Mutating a minibinder against a Rhizobium UTRA domain-containing protein

The target is a UTRA domain-containing protein from Rhizobium.

Target sequence: SLKVQGFDATMRIVELTAIDTPSAFIPLFGKKCALLERLHVVNDEPIALGRSFLPAFMAELEREIAEQQPTYALLKDKAGADIVSAEIAIGARPGPPRVTSLIGTAESAVLLVLERSSYFETGACAEKSEFFIRPERYQFVLGSRMPDR

Starting binder: MIDIDITIRSNGPGTKDDNIVIRRIPRRAEDPEDVEDALIAAVAKYVLTNGDDVIIHIEYIKD

Every structure and binding outcome here was computed from models of the two proteins together, and none was measured.

Round 1 applied E33I+Y60L to the starting binder, which served as the first template, meaning the best design so far. Binder E33 rested against target Y72, while Y60 lay across target I83, V84 and S85, with hydrogen bonds to the V84 backbone and to R116. The modelled interface deteriorated sharply. I33 still met Y72, but L60 kept only its backbone bond and packing with V84. Leucine has neither tyrosine's broad ring nor its hydroxyl, so position 60 is the likelier cause, although the mutations were not tested separately.

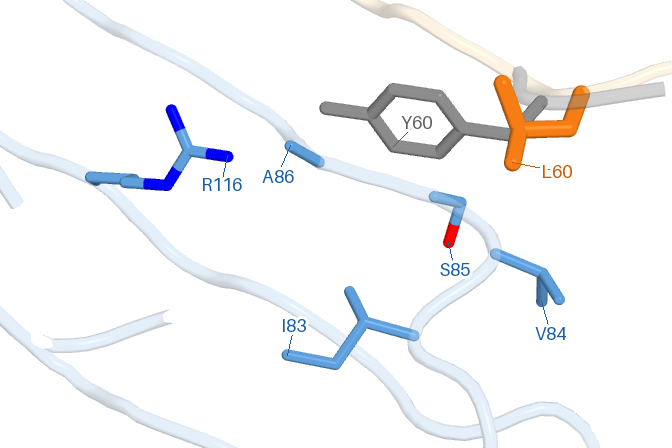
Y60L beside target I83, V84, S85 and R116, with the old side chain gray, the new one orange and target residues blue. In every panel, a dashed line is a polar contact in that particular model; a bond that most other predictions lack is treated as absent in the text.

Round 2 tried V47Y+E59W. V47, on the binder's helix, sat against target I90 and G91, and E59, on its third strand, only grazed target V84 and S85. The pair was predicted to diminish binding greatly, and the variant could not be placed reliably on the target. A tyrosine may simply not fit where valine lay so close to the target's strand, though the tryptophan could also be responsible.

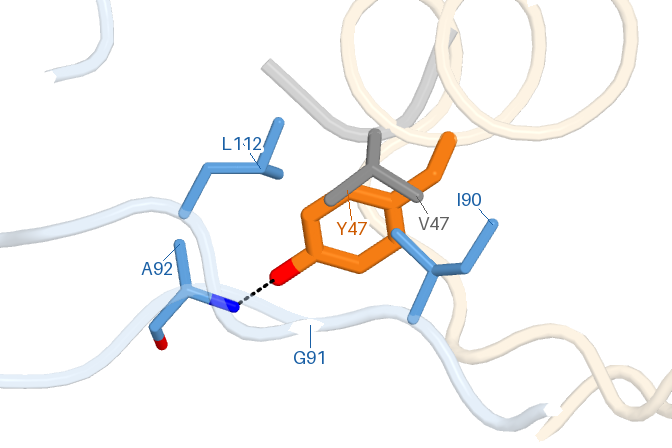
V47Y with target I90, G91, A92 and L112.

Round 3 was E36Y+V54F+I56Y. Binder E36 formed a salt bridge with target R116, and V54 and I56 made backbone hydrogen bonds to target I90 and I88, pairing the two proteins strand to strand. This was a far poorer predicted binder, with no dependable binding geometry. Valine and isoleucine branch close to the backbone and suit strands well, and swapping both for aromatic rings may have crowded the pairing. The salt bridge was given up too.

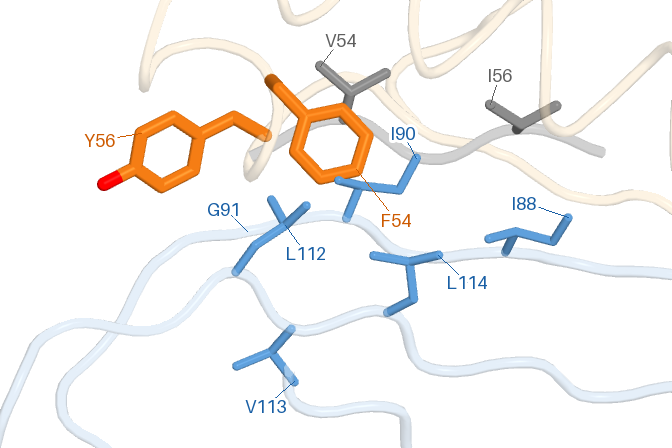
I56Y and V54F, overlaid on the earlier design's pose, near target I88, I90, L112 and L114.

Round 4 combined E33L+D34F+A38Q. Of these binder residues, only E33 had a steady partner, target Y72. Predicted binding was essentially unchanged, so the template stayed. L33 kept the Y72 contact, F34 merely brushed target R145 and R149, and Q38 found no partner. Position 33 apparently does not need its charge, which adds to the suspicion on Y60L in round 1.

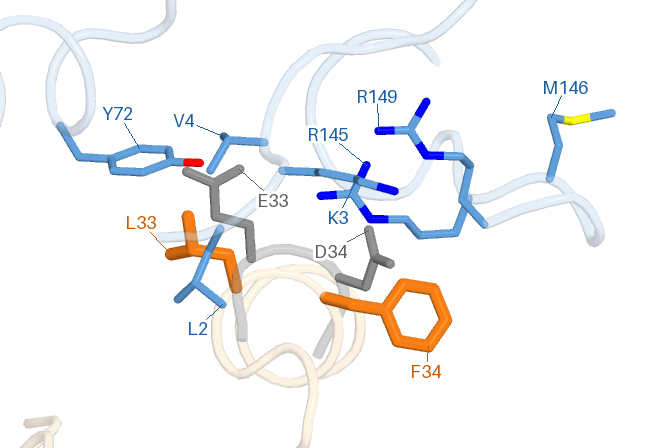
E33L and D34F near target Y72, R145 and R149.

In round 5 the mutations were D34E+A38I+L48I. Binder D34 and A38 had no stable contact with the target, whereas L48 nestled among target L112, P135 and Y138. The modelled interface deteriorated. I48 reached only P135, and a new contact between binder E36 and target I88 did not make up the difference. Isoleucine is as hydrophobic as leucine but branches earlier, so it probably has the wrong shape to span this patch.

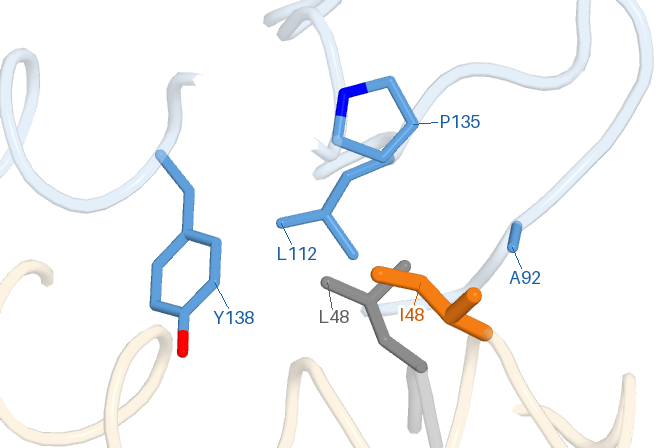
L48I with target L112, P135 and Y138.

Round 6 introduced K45R+I58F. Binder K45 lightly touched target Y138, and I58 was hydrogen-bonded through its backbone to target A86. The result was a better predicted binder and became the template. R45 remained marginal, while F58 kept the backbone bond and added packing against target I88. Binder I56 also gained contact with target I90, and Y60 with A86. The phenyl ring plausibly filled spare room beside the paired strands, although a contribution from R45 cannot be excluded.

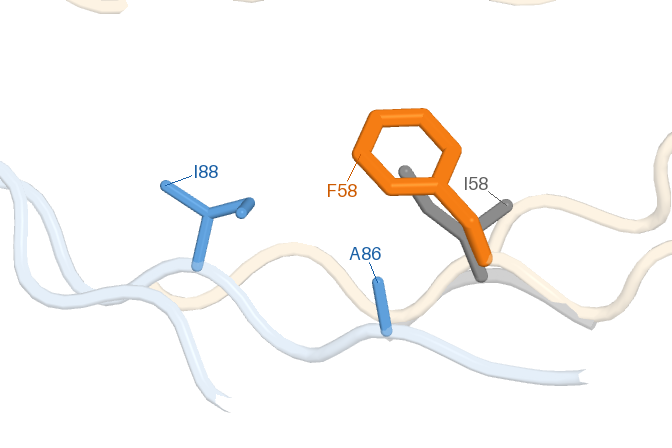
I58F next to target A86 and I88.

Round 7 put V43D+D53A+F58L on the new template. Binder V43 leaned on target I90, D53 skimmed target I90, G91 and A92, and F58 had its contacts with A86 and I88. Predicted binding diminished drastically, and the model gave no trustworthy complex. Burying an aspartate against I90 would strip water from a charge without offering it a partner. Losing the ring at 58 may have compounded that.

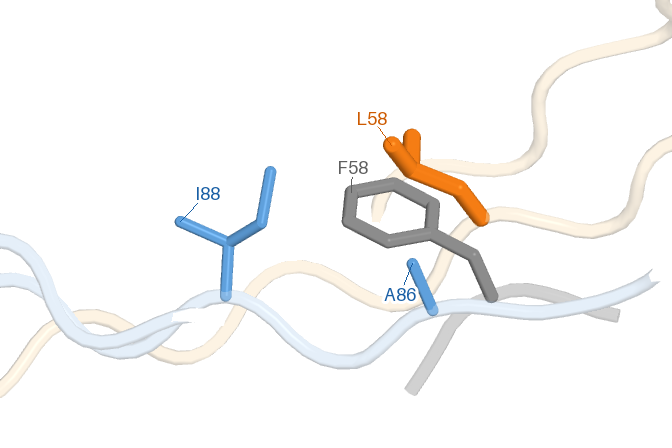
F58L next to target A86 and I88.

Round 8 made R28S+A29T+V43A. R28 and A29 sat in a binder loop with no lasting target contact, and V43 again started against target I90. The modelled interface improved, and all three mutations were carried forward. S28 and T29 stayed clear of the target, and A43 only just reached I90. Binder K62 gained a salt bridge to target E121, while the E36 bridge to target R116 disappeared, as did the packing of binder D37 on target L142 and of I40 on L114. The contacts alone do not explain the gain. The smaller alanine may have let the helix settle differently, or the loop changes may have helped the fold.

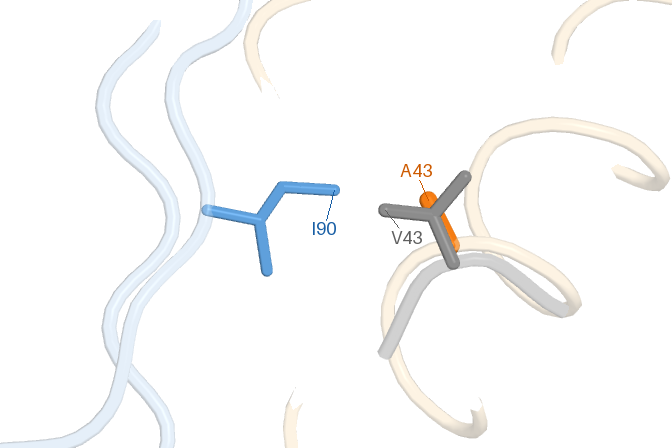
V43A facing target I90.

Round 9 tested E30K+A38E, at two binder positions without steady target contacts. The variant was a poorer predicted binder. Neither new side chain engaged the target consistently, so the contacts offer no explanation. An indirect effect on the binder's loop or helix is possible.

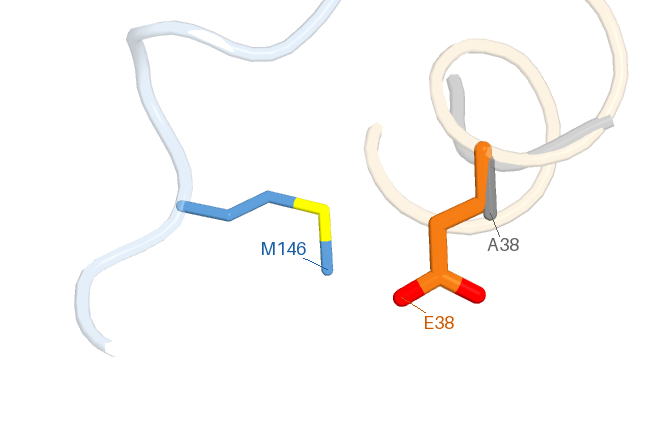
A38E with target M146.

Round 10 brought D37A+I40M+D53A. In the template, binder D37 formed a salt bridge with target R145, I40 packed against target I88 and L142, and D53 lay at the fringe of target I90 to A92. The modelled interface deteriorated badly. A37 lost the bridge and only brushed target L142 to S144, M40 traded L142 for I90, and A53 remained peripheral. Binder Y60 recovered a hydrogen bond to target R116, but that was not enough. The missing charge pair and the shifted hydrophobic packing are both credible causes.

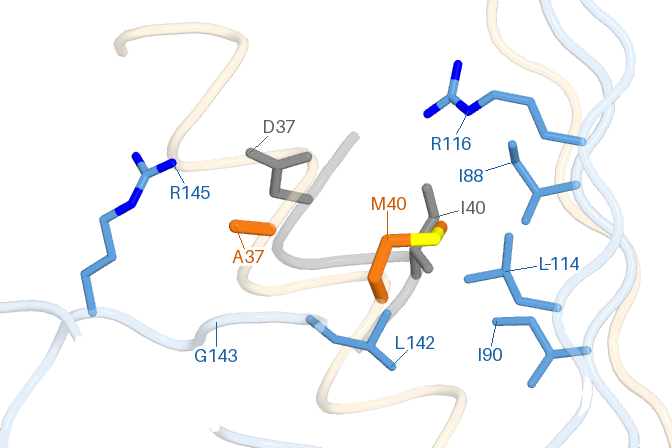
I40M and D37A among target I88, I90, L142 and R145.

Round 11 enlarged two alanines on the binder's helix with A41L+A44M. A41 was just within reach of target Y138 and L142, and A44 fitted against target L112 and Y138. This was predicted to diminish binding. Yet the contacts grew: L41 packed on target Y138, Q139 and L142, and M44 added I90. Elsewhere, binder E36 regained its bridge to target R116, H57 met E87, and F58 met A86. More contact need not mean a better fit, and the longer side chains may have wedged the helix out of its preferred position.

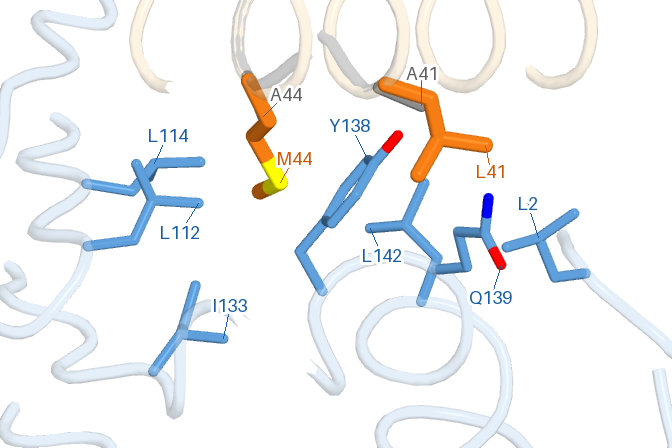
A44M and A41L near target L112, Y138, Q139 and L142.

Round 12 used R27P+E33S+I55S. Binder R27 had no regular partner on the target, E33 rested on target Y72, and I55 covered target E87 and A89. The outcome was a much poorer predicted binder. P27 stayed out of contact, S33 let go of Y72, and S55 scarcely reached I88 and A89. Hydrogen bonds appeared from binder R45 to target Y138 and from H57 to E87, but K62 lost its bridge to E121. Serine is probably too short to replace either packing side chain, and proline may also have strained the loop.

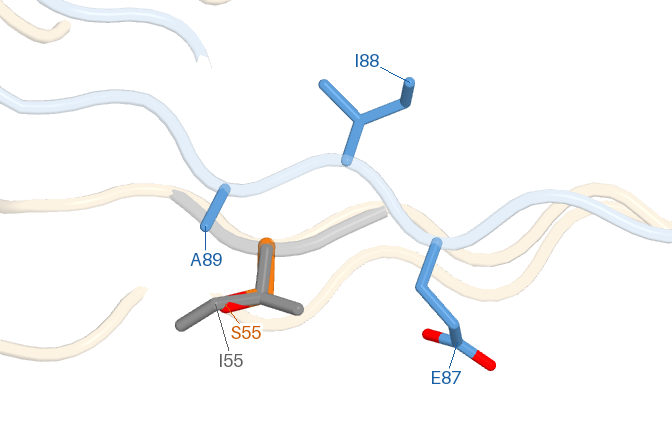
I55S across from target E87, I88 and A89.

Round 13 revisited two substitutions in D5K+A44M+I55S. Binder D5 made no steady target contact, A44 sat on target L112 and Y138, and I55 on E87 and A89. The modelled interface deteriorated. K5 found no partner, while M44 extended to target I90, L114 and I133 as well. S55 was again left with glancing contacts, binder H57 bonded to target E87, and the K62 bridge to E121 was lost. As in round 11, methionine's extra reach came with no net benefit, though here the serine could account for the decline.

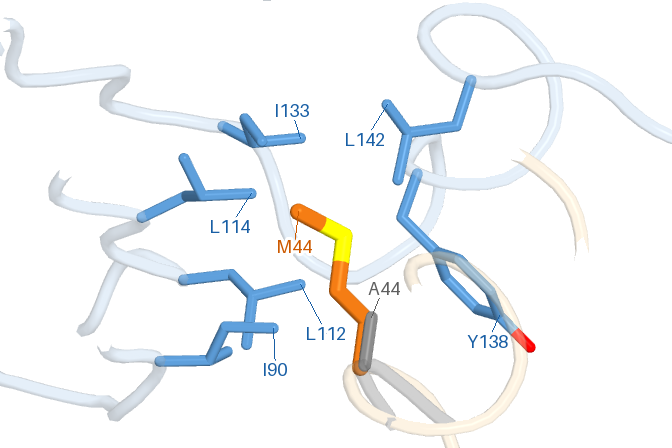
A44M surrounded by target I90, L112, L114, I133 and Y138.

Round 14 paired A43D+Y60V. Binder A43 was in faint contact with target I90, and Y60 lay over target I83 to S85 with its backbone bond to V84. Predicted binding diminished steeply, leaving no convincing placement of the binder. Both mutations echo earlier setbacks, with a charge again facing I90 and a small aliphatic residue again replacing the tyrosine. Either could have been enough.

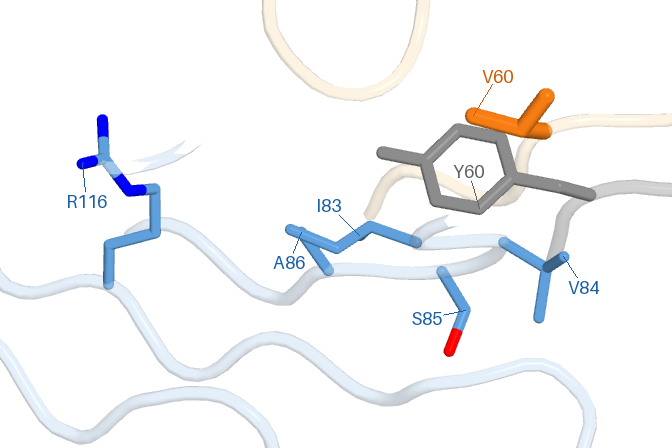
Y60V beside target I83, V84, S85 and R116.

Round 15 was I55S+H57L, both on the binder's pairing strand. I55 packed against target E87 and A89, and H57 only skirted target S85 to E87. The variant was a far poorer predicted binder. L57 did pack on E87, but S55 barely met I88 and A89. Every variant carrying I55S lost ground, which suggests that isoleucine matters here for both packing and strand preference, although it was never mutated alone.

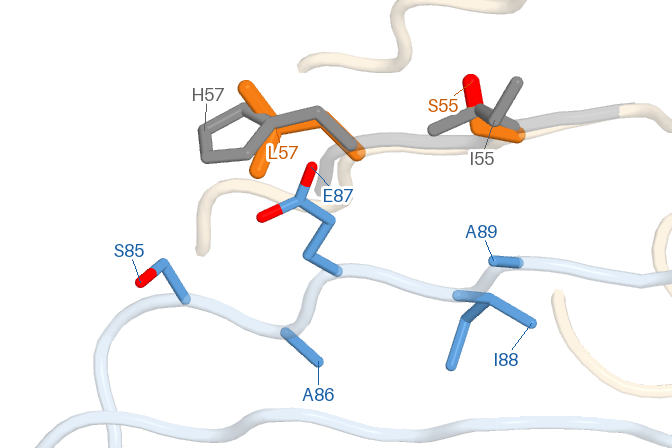
I55S and H57L opposite target S85 through A89.

Round 16 tried D34W+A44G. Binder D34 had no settled contact with the target, and A44 pressed its methyl group against target L112 and Y138. The modelled interface deteriorated severely, and no binding arrangement was predicted with confidence. Glycine removes that methyl and tends to destabilize helices. Since an aromatic residue at 34 was tolerated in round 4, A44G is the stronger suspect, though tryptophan is bulkier than phenylalanine.

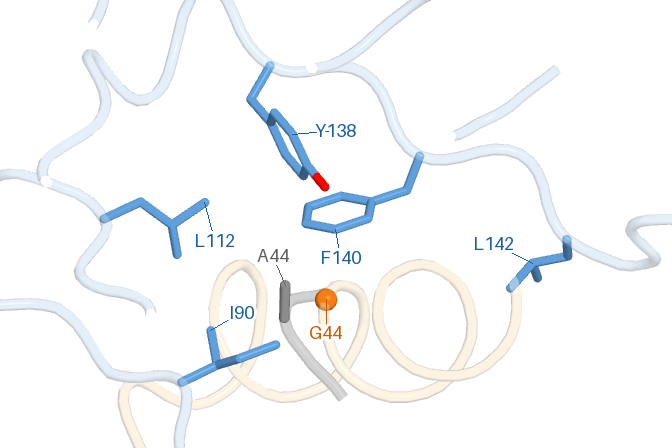
A44G with target I90, L112, Y138 and L142.

The best design overall was the round 8 template, carrying R28S+A29T+V43A+K45R+I58F. It was a far better predicted binder than the starting design, and its interface was modelled with confidence.

Final binder: MIDIDITIRSNGPGTKDDNIVIRRIPRSTEDPEDVEDALIAAAARYVLTNGDDVIIHFEYIKD

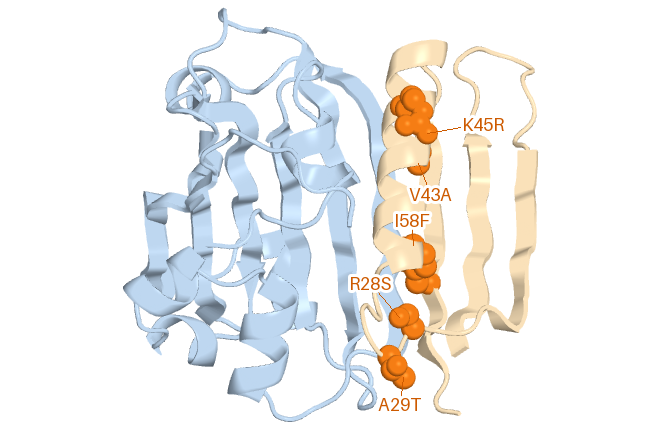
The whole final complex, with the target pale blue, the binder pale orange and the side chains that differ from the start as orange spheres.

For this target, the predictions favor a binder that pairs a strand with the target's own and lays a helix over the neighboring hydrophobic surface. The backbones of binder V54, I56, F58 and Y60 bond to target I90, I88, A86 and V84. Along that strand, the models prefer branched hydrophobic residues at 54 to 56, phenylalanine at 58 against target I88, and tyrosine at 60 over target I83 to S85.

On the helix, they favor a close fit: I40 against target I88 and L142, a small uncharged residue at 43, alanine at 44, valine at 47 against I90 and G91, and leucine at 48 spanning L112, P135 and Y138. Around the edges, binder D37 pairs with target R145, K62 pairs with target D82 and E121, and position 33 can meet target Y72 with either glutamate or leucine.

The changes to avoid, as far as these combined mutations can show, are aspartate at 43, methionine or glycine at 44, aromatic bulk at 47, 54 or 56, serine at 55, and smaller aliphatic residues at 60. Extra contacts alone did not reliably boost predicted binding.